Student: How does a nanobody grip a surface that mixes exposed hydrophobic side chains, charges of both signs and open backbone groups?

Tutor: It has to cover the greasy parts while finding partners for the polar groups it buries. That is the problem on our target, a DUF4265 domain-containing protein from Vibrio. All structures and binding outcomes here are computational predictions, not measurements.

Student: These are the sequences, numbered sequentially rather than by an antibody scheme.

Target: MQVDLNDLELAMEFVSVGLSFGAEAYFNTKSGKIHYIGDGVEEVVPDDIEDSEHYLCIPNKRDLGLGRTTVLEFVSQELPSEYELISDYFSRKGAFSKFKHHIEKIGVIEQWYQFESLATRQALKDWCDENLIQYAD

Starting nanobody: EVQLVESGGGLVQAGESLRLSCAASGSDLDRALWGWYRQPPGKQREGVAAIDDEGVTDYAESVKGRFAISKANAKNTVYLQMNSLRPEDTAVYYCKVVRGSRHYWGQGTQVTVSS

This is the structural model for those sequences.
Amino acid sequence: MQVDLNDLELAMEFVSVGLSFGAEAYFNTKSGKIHYIGDGVEEVVPDDIEDSEHYLCIPNKRDLGLGRTTVLEFVSQELPSEYELISDYFSRKGAFSKFKHHIEKIGVIEQWYQFESLATRQALKDWCDENLIQYAD
Amino acid sequence: EVQLVESGGGLVQAGESLRLSCAASGSDLDRALWGWYRQPPGKQREGVAAIDDEGVTDYAESVKGRFAISKANAKNTVYLQMNSLRPEDTAVYYCKVVRGSRHYWGQGTQVTVSS
């Protein structure tokens, strides 16, 4: 079955709201449908949702490596002189906020958004490939 | 394949404590997300607590301050310390492990809190 990468990205964003068990999503490997589970979701949960061969957990941003690793890849390519400074942000809480604030001040926030968008789409494609899922871009 | 066995459930009085354990068999759990869920009588299963591979925890609002999740990586075991138990905490408690895109569930352990 084939998945629309836009639908997959929306599901990934849904499940990326913290660790919360109030935002889960599963890919149905037989139908290609995405099932949402959480607060305010009225979808009927399939009786066999616990079958891990039938239903795959939709990955969150951290599962896809779209956090610290993606930031440091961006910095190494676009801001190599700032690598040590920005890498140090990730030894403490609030690293992403500090990073975004810094790159906004130096005028490269739009370059980061483009980099992040491409990294996200590629990570979802890689996830599909790893799980033998066909997709449409 | 990951298999999960919950233990530590039982009958207690309101205000007392219980500690649940969930032991996992299998390898490659260093990066797993662990969770406790519960199913009260006649209700849908709900999340209770979670802990990730970096030790970050999250809790349902109804248990925050009373329950604590922890893990022992060397033992492939996660714990749920439940203090100040209330009758509404009565439920079957389930352990869940997520590794990659796979999810695994235990068979559950009953917790009953009488008033």

Each design is compared with the parent, the best so far. What do the nanobody substitutions D53V, S101G and H103Y do?

Tutor: They are expected to hurt greatly. In the parent, Asp53 in CDR2 forms a salt bridge with the target's Arg62. In CDR3, Ser101 hydrogen-bonds to the target's Cys57 and Trp127, while His103 lies against its Tyr26, Glu50, Ser52 and Cys57. The variant has no reliable pose, and with the substitutions made together, blame cannot be divided.

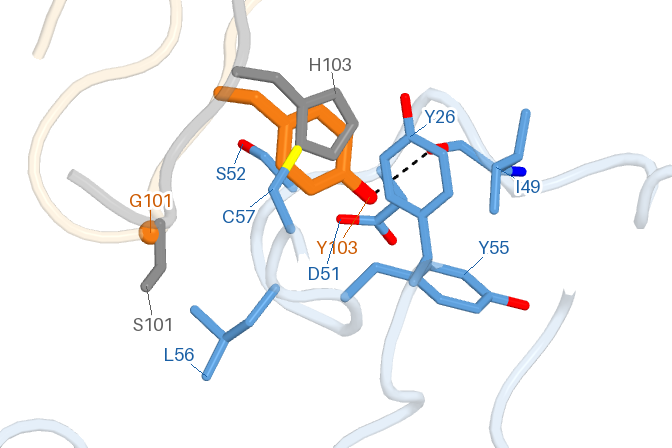
H103Y and S101G near target Tyr26, Ser52 and Cys57, with old side chains gray, new ones orange and target residues blue. Here and below, any dashes link polar atoms that lie close in one sampled model; only those that persist from model to model count as bonds in the text.

Student: And D58E with S101G and H103Y?

Tutor: Again they are expected to hurt badly, leaving the placement uncertain. Asp58 in CDR2 normally rests on the target's Leu19. The repeated CDR3 pair is suspect: glycine loses serine's hydroxyl and may loosen the loop, while tyrosine needs more room than histidine.

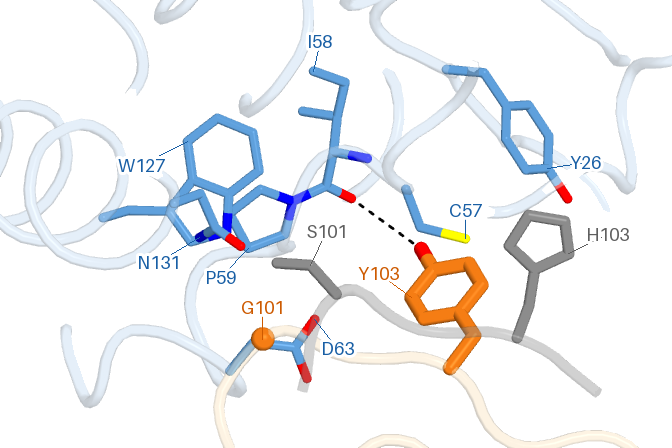
H103Y and S101G with target Tyr26, Cys57 and Trp127.

Student: What about R102N?

Tutor: This substitution alone is expected to hurt severely. Arg102 in CDR3 lies against the target's Leu56 and hydrogen-bonds to its Ser52 backbone. No dependable pose remains, but asparagine plausibly lacks the reach for such contacts.

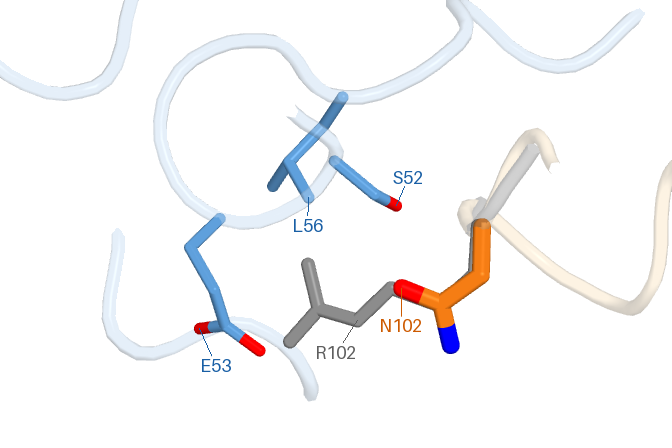
R102N laid onto the parent's pose, near target Ser52, Glu53 and Leu56.

Student: How do D52R, Y59R and S101D fare?

Tutor: They are expected to hurt a great deal, and the docking becomes unclear. The nanobody's Asp52 pairs with the target's Arg62, which arginine might repel. Tyr59 only grazes the target's Phe21, while aspartate at 101 would put charge beside its Leu56 and Trp127.

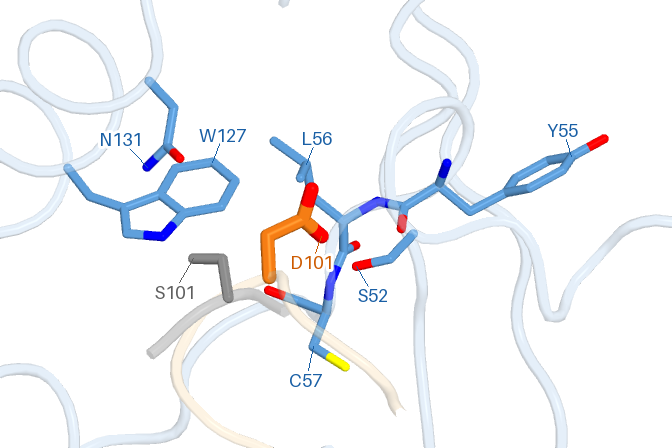
S101D laid onto the parent's pose, near target Leu56, Cys57 and Trp127.

Student: And L33I, D52N and S101N?

Tutor: This set is expected to hurt heavily, with no settled pose. Leu33 in CDR1 has no steady target contact. Asparagine removes the charge facing Arg62 at 52 and adds bulk at 101, but their effects are not separated.

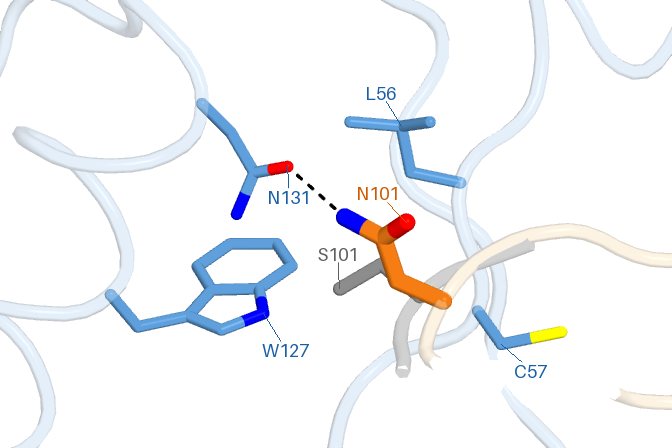
S101N near target Leu56, Cys57, Trp127 and Asn131.

Student: What happens with V56P, V98I and R102D?

Tutor: They are expected to hurt greatly, with no trustworthy pose. The nanobody's Val56 only brushes the target's Leu19, and its Val98 sits against the target's Cys57. Proline could distort CDR2, isoleucine could crowd the interface, and aspartate both shortens position 102 and reverses its charge.

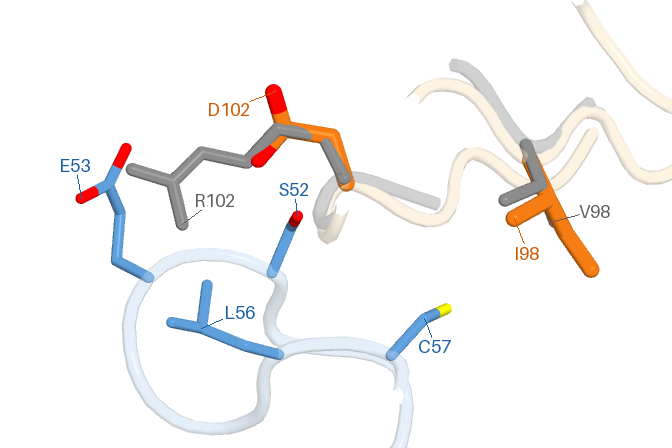
R102D and V98I laid onto the parent's pose, near target Ser52, Leu56 and Cys57.

Student: What about T57V?

Tutor: It is expected to make little difference, so the parent stays. Thr57 in CDR2 hardly meets Leu19, and the similarly sized valine makes no steady contact. Ser101 also stops packing against Trp127, apparently at little cost.

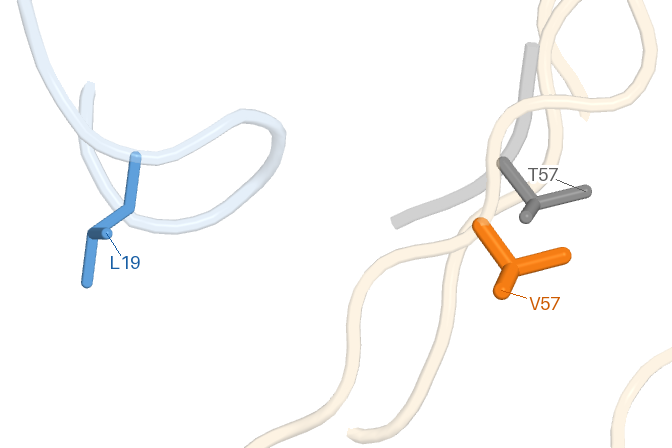
T57V near target Leu19.

Student: And D52T, D58S and S101T?

Tutor: Together they are expected to hurt sharply, and no clear pose emerges. Two acids go, one facing Arg62 and one against Leu19. Threonine keeps a hydroxyl at 101, but its extra methyl might crowd the backbone pairing with Cys57.

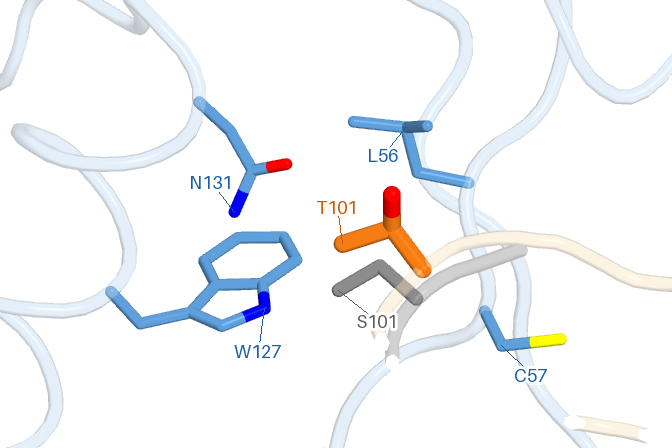
S101T laid onto the parent's pose, near target Leu56, Cys57 and Trp127.

Student: What does D58E do alone?

Tutor: It is expected to help, and this design becomes the parent. Glutamate keeps the Leu19 contact and adds hydrogen bonds to the backbone and side chain of the target's Ser20. Its extra methylene probably brings the carboxylate within reach. This also points to the CDR3 pair as the trouble when D58E accompanies S101G and H103Y.

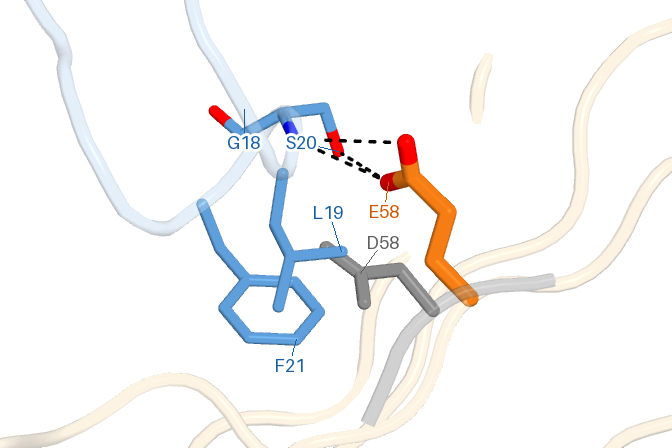
D58E beside target Gly18, Leu19, Ser20 and Phe21.

Student: How about E54Q, E58H and H103N?

Tutor: They are expected to hurt badly, leaving the pose unresolved. Glutamine cannot keep the salt bridge between the parent's Glu54 and the target's Arg62. Histidine replaces the carboxylate bonded to Ser20, and asparagine removes the ring against Tyr26. Any of these could matter.

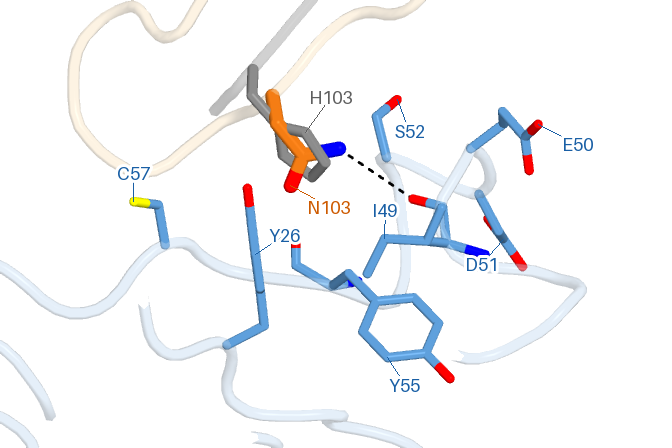
H103N near target Tyr26, Glu50, Ser52 and Cys57.

Student: And D53S, K96F and S101R?

Tutor: This trio is expected to hurt severely, with no credible placement. Lys96 in CDR3 forms a salt bridge with the target's Glu24 and a hydrogen bond with Tyr26, and phenylalanine can supply neither. The acid at 53 also goes, and arginine may be too large for 101.

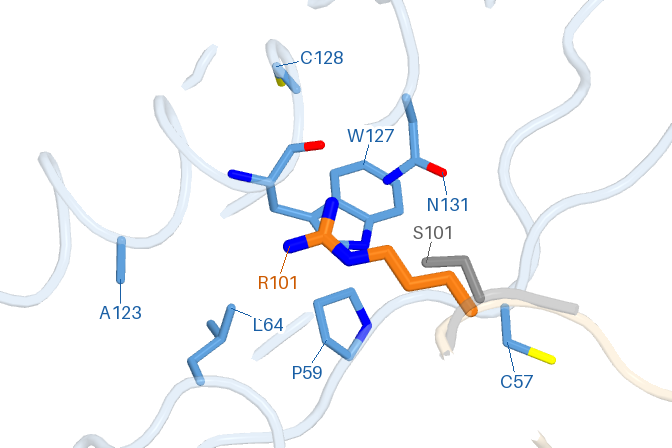
S101R laid onto the parent's pose, near target Cys57, Trp127 and Asn131.

Student: What about L33R, S101D and R102V?

Tutor: They too are expected to hurt greatly, and the pose is uncertain. Leu33 only skims the target's Ser20 in this parent. The likelier costs are an acid beside Trp127 and a valine that cannot make arginine's side-chain hydrogen bonds.

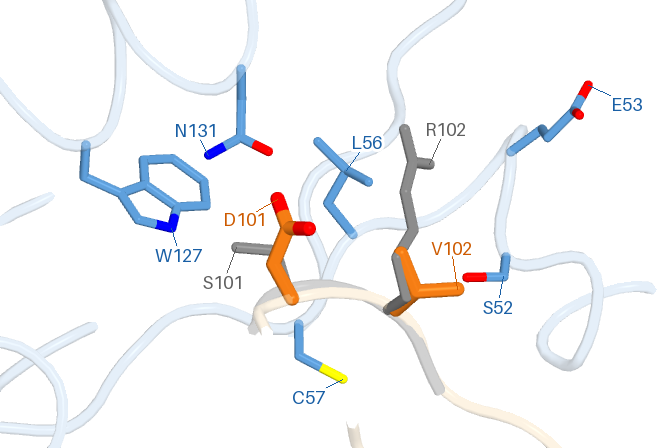
S101D and R102V laid onto the parent's pose, near target Ser52, Leu56 and Trp127.

Student: And D52N, G100R and H103F?

Tutor: The combination is expected to help, giving a new parent. Phe103 keeps histidine's packing partners and adds the target's Tyr55, although the hydrogen bonds to Ser52 and Tyr55 go. The nanobody's Asn52 loses the salt bridge and only grazes Arg62, against which Glu54 now packs. Arg100, like the glycine, makes no steady contact.

Elsewhere, Ser101 gains another bond to the Cys57 backbone, and Arg102 trades its bond to Ser52 for one to the target's Asn131. Better aromatic packing is a plausible explanation, but no substitution is isolated. Tyrosine's extra hydroxyl, or the accompanying S101G, could explain why H103Y fares differently.

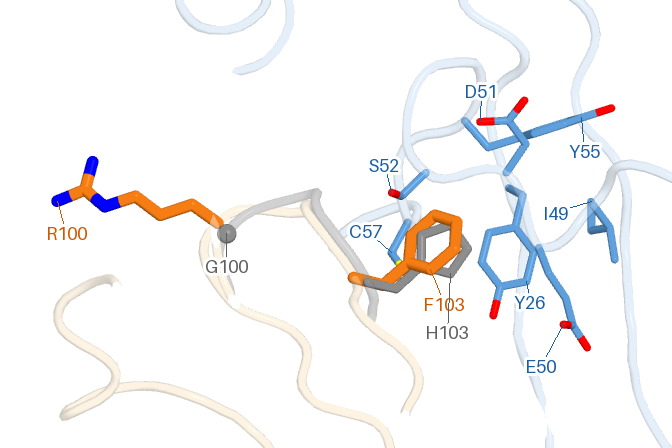
H103F and G100R with target Tyr26, Glu50, Ser52, Tyr55 and Cys57.

Student: How do L33D, E58N and S101R fare?

Tutor: They are expected to hurt heavily, with no reliable pose. Aspartate puts charge at the edge of the interface, the shorter asparagine may miss Ser20, and arginine removes the hydroxyl that bonds to Cys57 and Trp127.

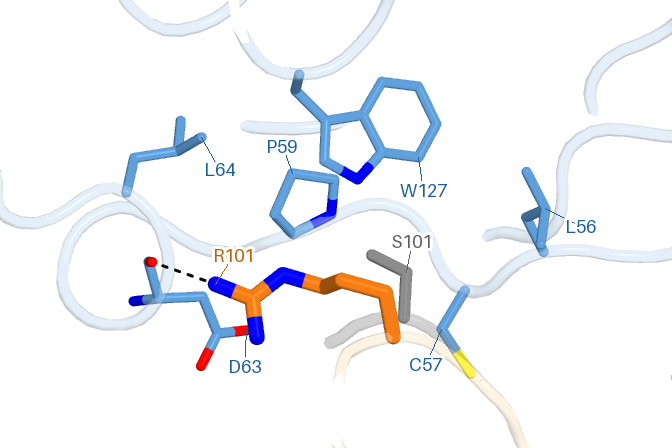
S101R near target Leu56, Cys57 and Trp127.

Student: What about Y59M?

Tutor: It is expected to leave binding about the same, and the parent stays. Methionine, like tyrosine, only brushes the target's Leu19 and Phe21, so little seems to be at stake.

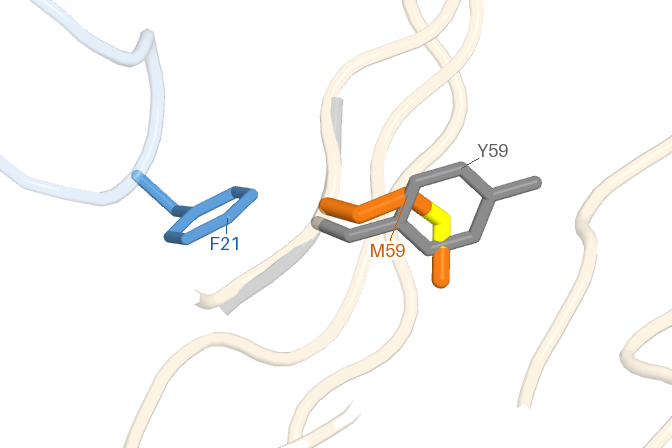
Y59M near target Phe21.

Student: Which design is best overall?

Tutor: The one carrying D52N, D58E, G100R and H103F. It is expected to bind far better than the start, with a confidently modelled interface.

Its sequence is: EVQLVESGGGLVQAGESLRLSCAASGSDLDRALWGWYRQPPGKQREGVAAINDEGVTEYAESVKGRFAISKANAKNTVYLQMNSLRPEDTAVYYCKVVRRSRFYWGQGTQVTVSS

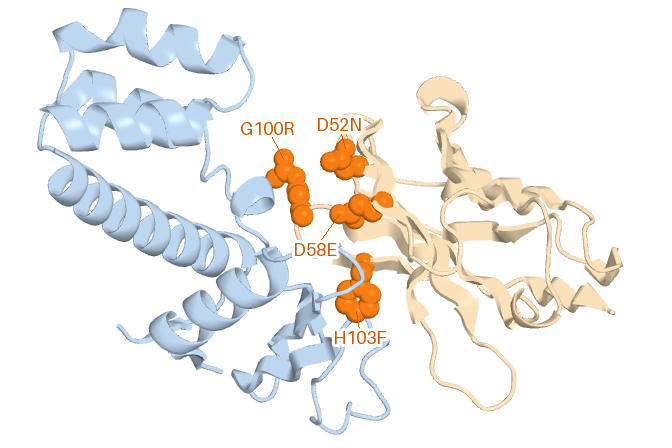
The final complex, with the target pale blue, the nanobody pale orange and side chains that differ from the start as orange spheres.

Student: So what does this target want from a binder?

Tutor: The predictions favor a CDR3 fitted against the target's strand around Cys57: small, polar Ser101, long Arg102 reaching Leu56 and Asn131, and an aromatic ring at 103 against Tyr26 and Tyr55. In CDR2 they favor glutamate at 58 for Ser20, and retain acids at 53 and 54 facing Arg62, while 52 can be neutral.

Lys96 and the framework's Arg45 pair with the target's Glu24 and Glu50, while the nanobody's Tyr37, Ala50 and Ala60 cover the target's Phe21, though none of these is varied alone. Binder positions 57 and 59 tolerate the hydrophobic replacements tried. The predictions argue against shortening Arg102, and against replacing Ser101, although that always comes with other substitutions.